# Antibody substitutions on a charged helical face of bacteriohemerythrin

An aspartate sits amid the helical surface studied here, with acidic and basic side chains to one side and a patch of valine and tyrosines to the other. It belongs to the target, a bacteriohemerythrin from Bacillota, and the binder facing it was an antibody Fv.

Target sequence: MIQWKESYRLGIEEIDEQHKKLFEIANRAYELLKNDFVTDKYDRIVDIIEELKDYAVYHFSFEEKYMASIKYRKLFSHKVIHDDFIAKINEVDLDNVDESQDEYLLGILDFVVQWIEQHILGTDRQYVS

Starting Fv: VH: EVQLQESGPSLVKPSQTLSLTCSVTGDSVSDYSWSWIRKFPGNKLEYMGYITTNGDTAYHPSLKSRISITRDTSKNQYYLQLNSVTTEDTATYYCARRRLEYWGQGTSVTVSS VL: DIVLTQSPATLSVTPGDSVSLSCRASQSVYSMVHWYQQKSHESPRLLIKYASKLMSGIPSRFSGSGSGTDFTLSINSVETEDFGMYFCQQTADLIFTFGGGTKLEIK

A model of the two together, with the target as the first chain:
């Protein structure tokens, strides 16, 4: 369901592989959420969302080092975008889960996936070529 | 409740392979990521590595040539293998869920001739 | 490799004192710092995740703050049960690292 698309390719192998990994992690949470045969899935979905947060931070740090290595002029404004995203996802409340958990978790996943996609296609593309 | 228990030898000779087992109850090993941590004499902690729900692994760079973390989902266990040990590998070894919210009791391993 | 430097190495206090423990990272780790307590003969126990989020079951006298490179664990009115080792850990890299620890001991 949530998939890497070739239109996301920037041409920097390690960054492209990290972007693919972000979508892979998000897809694991999404597929588990959509599985109606699993009744005690929320703790597992929260664990995958936490993995996604960790990997996003690793990826942003790697990406910022890359931008520094090529002396990208807009590095600091790009880093502000990364900092803001991490602050937002760390404030998300995953401890308060009840009968509307699927919709809440789906909303979190949709936000993260849309953010990553728009970030790659808009913001990240600016530092290549 | 999630419970983890380490098992394995307490004494290993230099140049041998250290093999430890973590037995998990309360969770399925296939549903989470699992890690190995060790505590050296002098209270220094080292995160050795982990295995993910997909079976992918990540290892501390200082251990990359000697470490293997594997799992057996049918036994609900995961394993540490550390090759070519030296006295520097003497430590208390812990298994834990990847984010370290649940820990085993720890098992003391001495590497000595 | 991300190095976490904890200070002081040892902190001697009387029960009832309030204390702050420092953790400084060699590069930005955003808010990806977690704090653990380890008492004698016990396994480490997670106290705080993501710099400031107190784990369920941990007394409210514990709090955390910081982002980027400088992080603080605060204990308001230390109790006798709080003595032991405290470790910070980062998860901003693929392989996590720990600080060297601060020993909280009775004066």
């Amino acid at each position: 369901m949530i998939q890497w698309k070739e239109s996301y390719r920037l041409g920097i192998e390690e960054i492209d592989e990290q972007h693919k990994k972000l979508f892979e992690i998000a897809n694991r949470a999404y597929e588990l959420l959509k599985n109606d045969f699993v009744t005690d899935k929320y703790d597992r979905i929260v664990d995958i969302i936490e993995e996604l947060k960790d990997y996003a931070v690793y990826h942003f740090s790697f990406e910022e080092k890359y931008m520094a290595s090529i002396k990208y002029r807009k590095l600091f404004s790009h880093k502000v975008i990364h900092d803001d995203f991490i602050a937002k996802i760390n404030e998300v409340d995953l401890d308060n889960v009840d009968e509307s958990q699927d919709e809440y978790l789906l909303g979190i996943l949709d936000f993260v996936v849309q953010w990553i996609e728009q970030h790659i296609l808009g913001t990240d593309r600016q530092y290549v070529s | 409740e999630v419970q983890l228990q380490e098992s394995g030898p307490s004494l290993v000779k230099p140049s041998q392979t250290l093999s430890l087992t973590c037995s998990v109850t309360g969770d399925s090993v296939s549903d989470y990521s699992w890690s190995w941590i060790r505590k050296f004499p002098g209270n220094k902690l080292e995160y050795m590595g982990y295995i993910t729900t997909n079976g992918d692994t990540a290892y501390h760079p200082s251990l990359k040539s000697r470490i293997s973390i594997t799992r057996d989902t049918s036994k609900n266990q995961y394993y540490l293998q550390l090759n070519s040990v030296t006295t520097e590998d003497t430590a208390t070894y812990y298994c834990a869920r990847r984010r370290l919210e649940y820990w085993g009791q720890g098992t003391s391993v001495t590497v000595s001739s | 490799d991300i190095v976490l430097t904890q200070s002081p190495a040892t902190l001697s206090v009387t029960p009832g004192d309030s204390v702050s423990l420092s953790c400084r990272a060699s590069q930005s780790v955003y808010s990806m710092v977690h704090w653990y307590q380890q008492k004698s003969h016990e396994s480490p126990r997670l106290l705080i995740k993501y710099a400031s989020k107190l784990m369920s079951g941990i007394p409210s006298r514990f709090s955390g703050s910081g982002s980027g490179t400088d992080f603080t664990l605060s204990i308001n009115s230390v109790e006798t049960e709080d003595f032991g080792m405290y470790f910070c850990q980062q998860t901003a890299d693929l392989i996590f690292t720990f600080g060297g620890g601060t020993k909280l001991e009775i004066k």

All structures and binding outcomes here were computed by a model, and none was measured. Antibody residues carry H: or L: for the heavy or light chain and are numbered sequentially along each. Target residues have no prefix.

That aspartate, D54, began in a salt bridge with H:R98. Elsewhere, H:D31 paired with R44, H:R99 paired with D47, and L:L94 rested on Y55 and Y58. Each design was built on and compared with the baseline, the best sequence up to that point.

## 1. Position L:93

The first design substituted D to N at position L:93, in CDR-L3, and performed on a par with the baseline in silico. Both side chains only grazed Y58, so the charge seemed to matter little. The aspartate stayed.

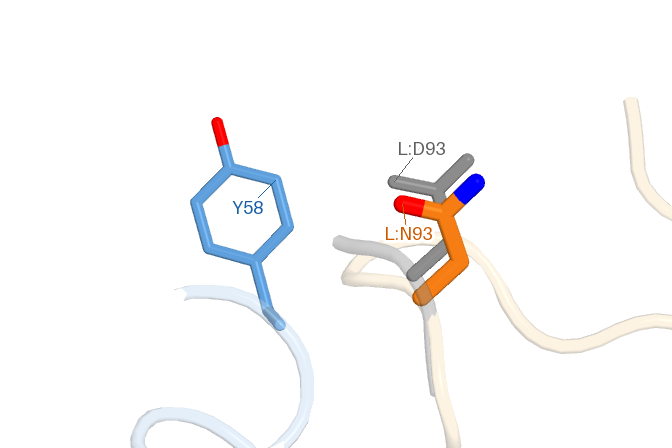
D to N at L:93 beside Y58, with the old side chain in gray, the new one in orange and target residues in blue. The close-ups each come from a single predicted structure, whose polar contacts are dashed; the text counts only contacts that most of the models share.

## 2. Position L:91

With T to S at position L:91, also in CDR-L3, the design outperformed the baseline in silico. Threonine had hardly reached D54, whereas serine hydrogen-bonded to it. Shedding the methyl group may have let the hydroxyl turn toward the carboxylate.

L:Y50 also gained a hydrogen bond to D54 while losing one to E50. L:M32 settled against K53, and H:Y32 lost its bond to D43. This became the baseline.

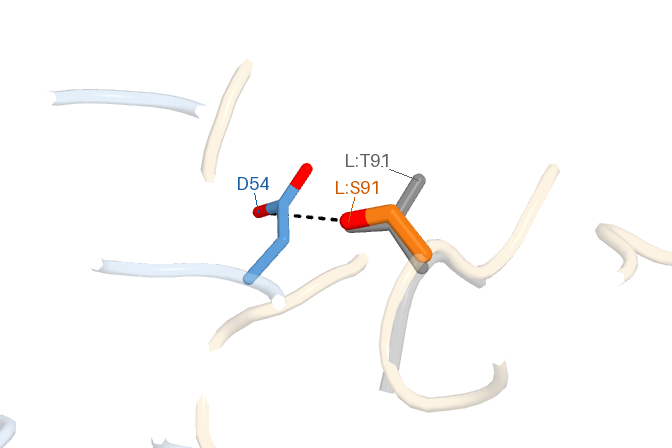
T to S at L:91, shown with D54.

## 3. Position L:30

Y to Q at position L:30, in CDR-L1, left performance in silico about level. Tyrosine had lain across V57, D83 and I86 and hydrogen-bonded to E64. Glutamine kept the contact with V57 and I86 and bonded to D83 instead, apparently an even trade. Tyrosine was retained.

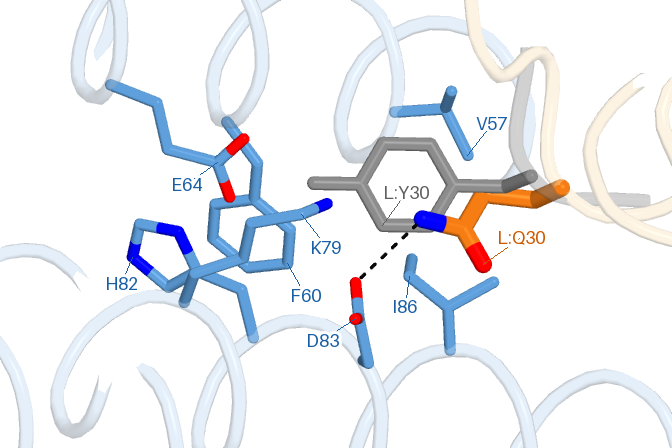
Y to Q at L:30, among target residues including V57, E64, D83 and I86.

## 4. Positions H:32 and L:94

This design combined Y to H at position H:32 with L to G at position L:94. It underperformed in silico by a wide margin and was dropped.

The CDR-H1 tyrosine had rested on R44 and D47, and the CDR-L3 leucine on Y55 and Y58. The model could not place the new design reliably, leaving no contacts to compare. Glycine removes a hydrophobic side chain and loosens the backbone, a plausible cost, but either substitution could have been responsible.

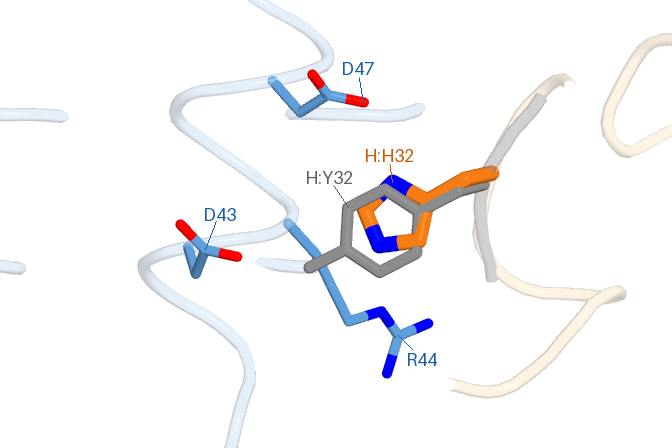
Y to H at H:32, shown with D43, R44 and D47.

## 5. Position L:96

After F to Y at position L:96, in CDR-L3, the design matched the baseline in silico. Phenylalanine had no consistent target contact, and tyrosine merely brushed D54, so its hydroxyl seemed to add little. It was not kept.

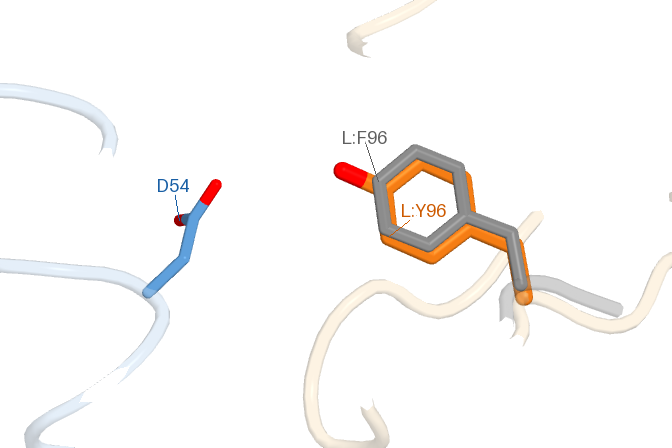
F to Y at L:96, near D54.

## 6. Position H:52

In CDR-H2, T to D at position H:52 gave a design that outperformed the baseline in silico. Threonine had made no lasting contact, but aspartate formed a salt bridge with K21. The likely benefit was a complementary charge for a lysine this position had left unused. L:Y50 also packed against D54 and bonded to the E50 backbone. The substitution was carried forward.

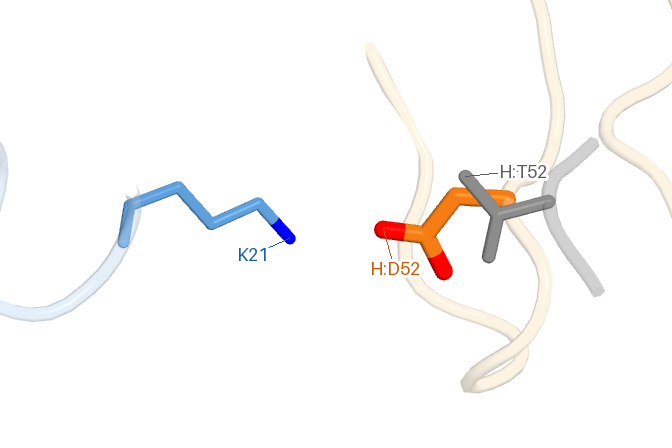
T to D at H:52, shown with K21.

## 7. Position H:29

V to I at position H:29, in CDR-H1, made no real difference in silico. Neither residue engaged the target consistently, so the extra carbon probably had nothing to offer the interface. Valine remained.

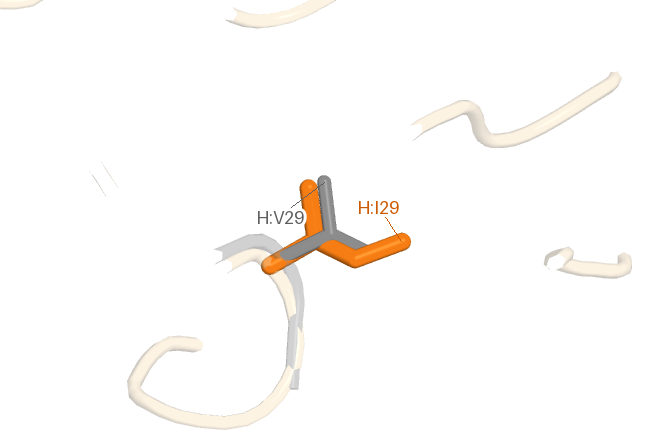
V to I at H:29, with no target residue close enough to draw.

## 8. Positions H:31 and L:94

Pairing D to L at position H:31 with L to F at position L:94 produced a design that underperformed in silico. In CDR-H1, leucine still lay against R44 but could not form aspartate's salt bridge. Phenylalanine met Y55 and Y58, as its predecessor had.

Around them, L:K49 switched its salt bridge from E50 to D95, L:M32 left K53, and L:Y50 lost its bond to the E50 backbone. New hydrogen bonds from L:S28 to K79 and from L:Y30 to the S61 backbone evidently did not compensate. Neither substitution was kept.

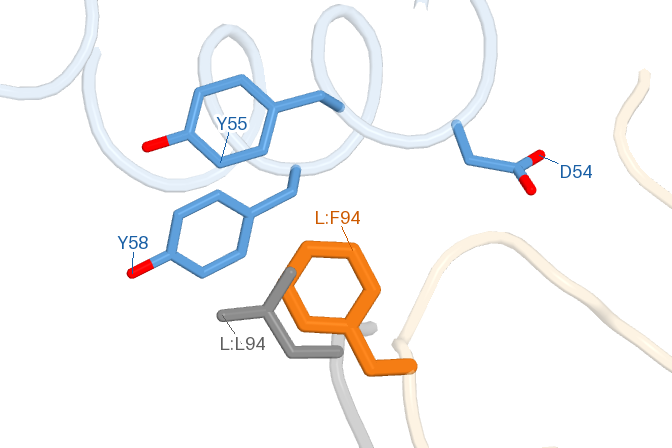
L to F at L:94, shown with D54, Y55 and Y58.

## 9. Positions L:93 and L:94

Here D to E at position L:93 accompanied L to F at position L:94. The result underperformed the baseline in silico and was discarded.

Glutamate lost the faint touch on Y58, while phenylalanine again sat on Y55 and Y58. L:M32 again left K53, and L:Y50 gave up its bonds to D54 and the E50 backbone, gaining another to E50. H:D27 drew near the like-charged D43.

As the substitution shared with design 8, phenylalanine was the natural suspect. Its bulk may have displaced the light chain, though it was never tested alone.

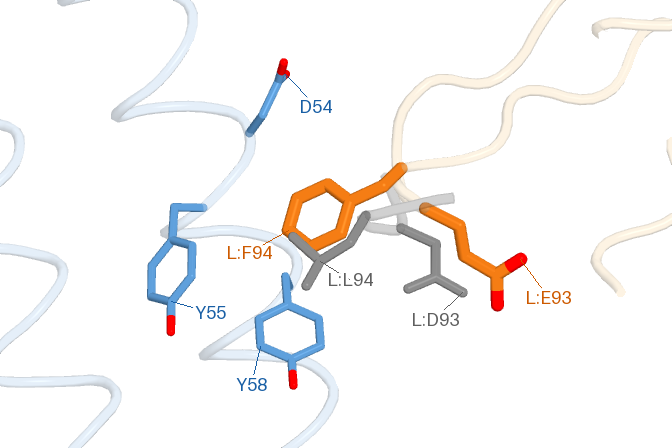
D to E at L:93 and L to F at L:94, shown with D54, Y55 and Y58.

## 10. Positions H:32 and L:93

The design with Y to L at position H:32 and D to S at position L:93 ran about even with the baseline in silico. Leucine kept tyrosine's contact with R44 and exchanged D47 for I48, while serine skimmed Y58 as aspartate had. H:T53 gained a hydrogen bond to R28, and H:N54 one to E24. An aromatic ring at H:32 thus seemed dispensable, but the baseline stood.

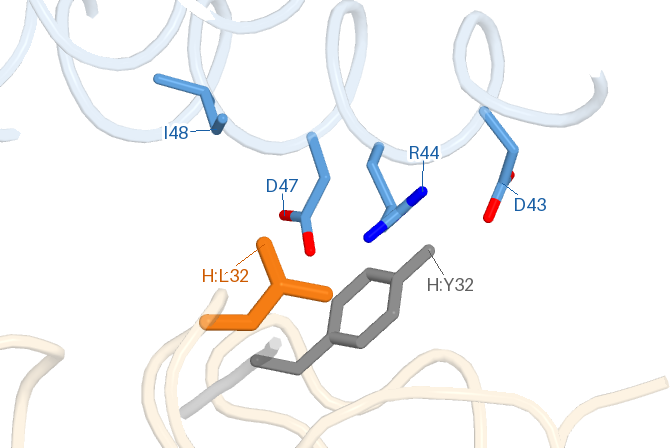
Y to L at H:32, shown with D43, R44, D47 and I48.

## 11. Position L:55

Performance in silico held steady with M to L at position L:55, in CDR-L2. Neither hydrophobic side chain made regular contact with the target, which probably explained the tie. Methionine stayed.

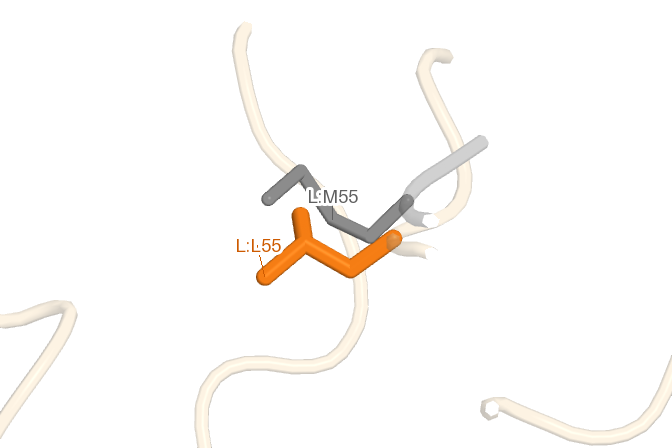
M to L at L:55, with no target residue near enough to show.

## 12. Position H:31

D to Q at position H:31 yielded a design comparable to the baseline in silico. Glutamine stayed against R44 without the salt bridge, suggesting that this charge pair was expendable. That cast further suspicion on the phenylalanine in design 8, although leucine at H:31 could have carried its own cost. Aspartate was retained.

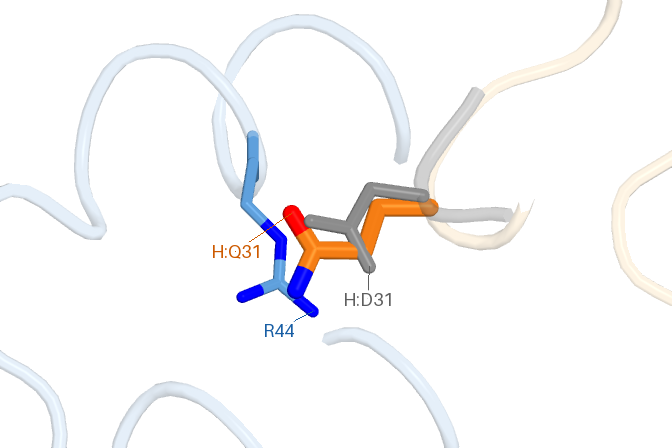
D to Q at H:31, beside R44.

## 13. Positions L:32 and L:53

Together, M to H at position L:32 and K to T at position L:53 outperformed the baseline in silico. In CDR-L1, methionine had packed against the target's K53 and V57. Histidine kept those contacts and added hydrogen bonds to D54 and N90, while L:S31 lost its bond to N90. A ring that both packs and hydrogen-bonds plausibly suited this mixed surface.

In CDR-L2, lysine had by then only grazed V92, and threonine only grazed D95. The contacts pointed to histidine, but its effect was not isolated. Both substitutions entered the baseline.

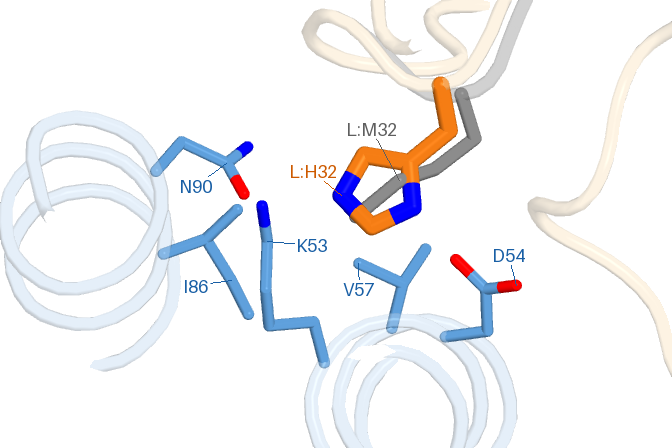
M to H at L:32, shown with the target's K53, D54, V57, I86 and N90.

## 14. Position L:50

Y to F at position L:50, in CDR-L2, neither outperformed nor underperformed the baseline in silico. The ring still packed against E50, K53 and D54, but the hydrogen bonds to D54 and the E50 backbone disappeared. Packing may have been this residue's main contribution, or a new salt bridge from H:R99 to E50 may have offset the loss. Tyrosine stayed.

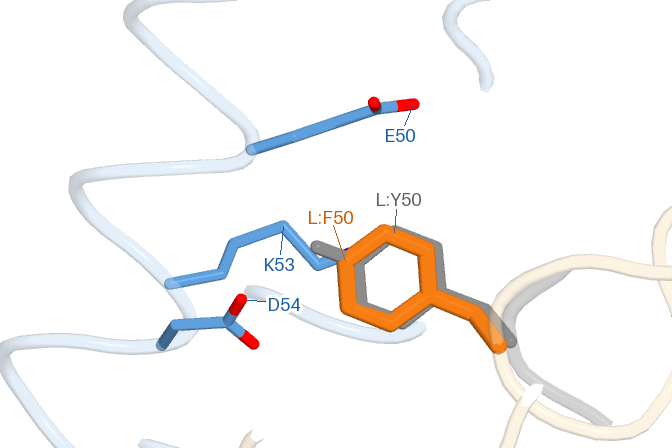
Y to F at L:50, against the target's E50, K53 and D54.

## 15. Position H:101

In CDR-H3, E to S at position H:101 brought no clear change in silico. Glutamate had sat near the like-charged D47, and serine made no stable contact. Any repulsion was perhaps weak, or its relief was offset when H:R99 stopped packing on E50. The substitution was set aside.

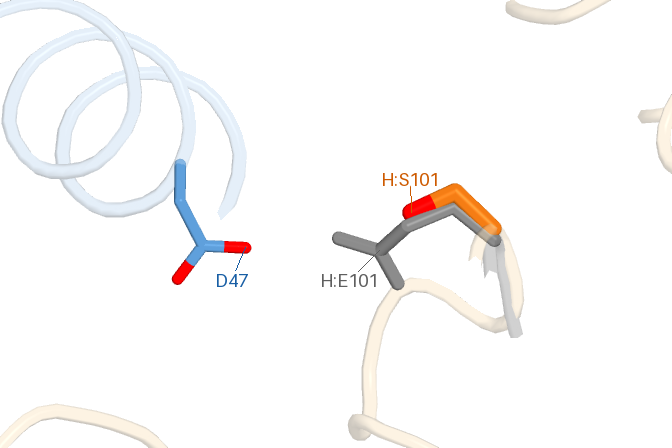
E to S at H:101, shown with D47.

## 16. Position L:53

A design carrying T to G at position L:53 kept pace with the baseline in silico. Glycine gave up threonine's marginal contact with D95. Threonine's side chain therefore seemed unimportant to the gain in design 13, though removing lysine could still have helped. The baseline was unchanged.

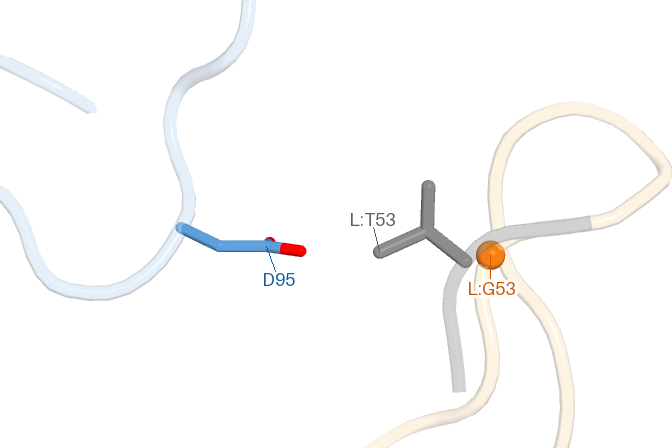
T to G at L:53, shown with D95.

## 17. Position L:30

With Y to F at position L:30, the design performed much like the baseline in silico. Phenylalanine covered V57, D83 and I86 but lacked the hydrogen bond tyrosine had been making to D83, while L:S31 regained its bond to N90. As in design 3, the shared contact with V57 and I86 appeared sufficient. Tyrosine was kept.

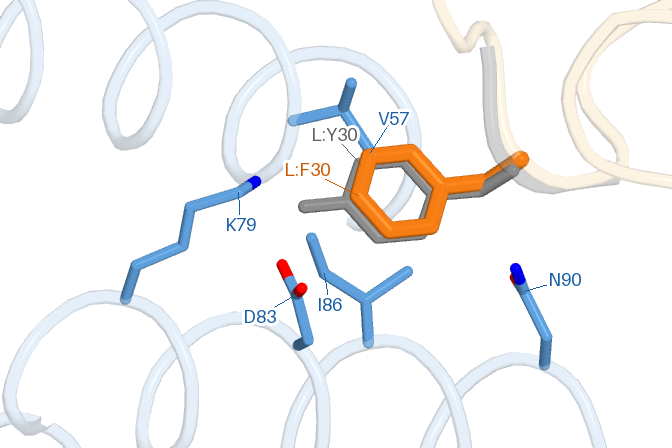
Y to F at L:30, shown with V57, K79, D83, I86 and N90.

## What this target wants

The best design was number 13, which carried T to S at L:91, T to D at H:52, M to H at L:32 and K to T at L:53. It far outperformed the starting antibody in silico, with a confidently modelled interface.

Final Fv: VH: EVQLQESGPSLVKPSQTLSLTCSVTGDSVSDYSWSWIRKFPGNKLEYMGYIDTNGDTAYHPSLKSRISITRDTSKNQYYLQLNSVTTEDTATYYCARRRLEYWGQGTSVTVSS VL: DIVLTQSPATLSVTPGDSVSLSCRASQSVYSHVHWYQQKSHESPRLLIKYASTLMSGIPSRFSGSGSGTDFTLSINSVETEDFGMYFCQQSADLIFTFGGGTKLEIK

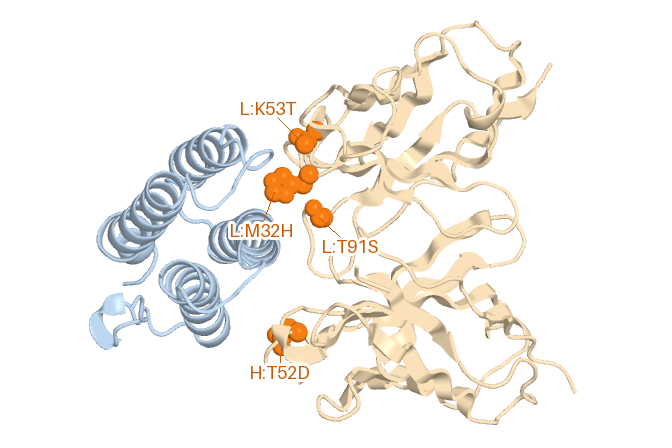
The final complex, with the target in pale blue, the binder in pale orange and side chains that differ from the start as orange spheres.

The predictions favored polar partners around D54: a small hydroxyl at L:91 and, probably, a hydrogen-bonding ring at L:32. They also favored an acid at H:52, facing K21. In the final model, H:R99 bridged to D47 and D54, and L:K49 to E50, although neither was varied.

Packing positions were more forgiving. L:50 accepted either tyrosine or phenylalanine against E50, K53 and D54, and L:30 took those or glutamine over V57 and I86. Beside R44, the model tolerated glutamine at H:31 and leucine at H:32.

The predictions argued for keeping leucine at L:94, against Y55 and Y58, and avoiding glycine or phenylalanine there. Every design that changed it underperformed, though always with a second substitution present. Conservative swaps at positions out of the target's reach offered no predicted gain.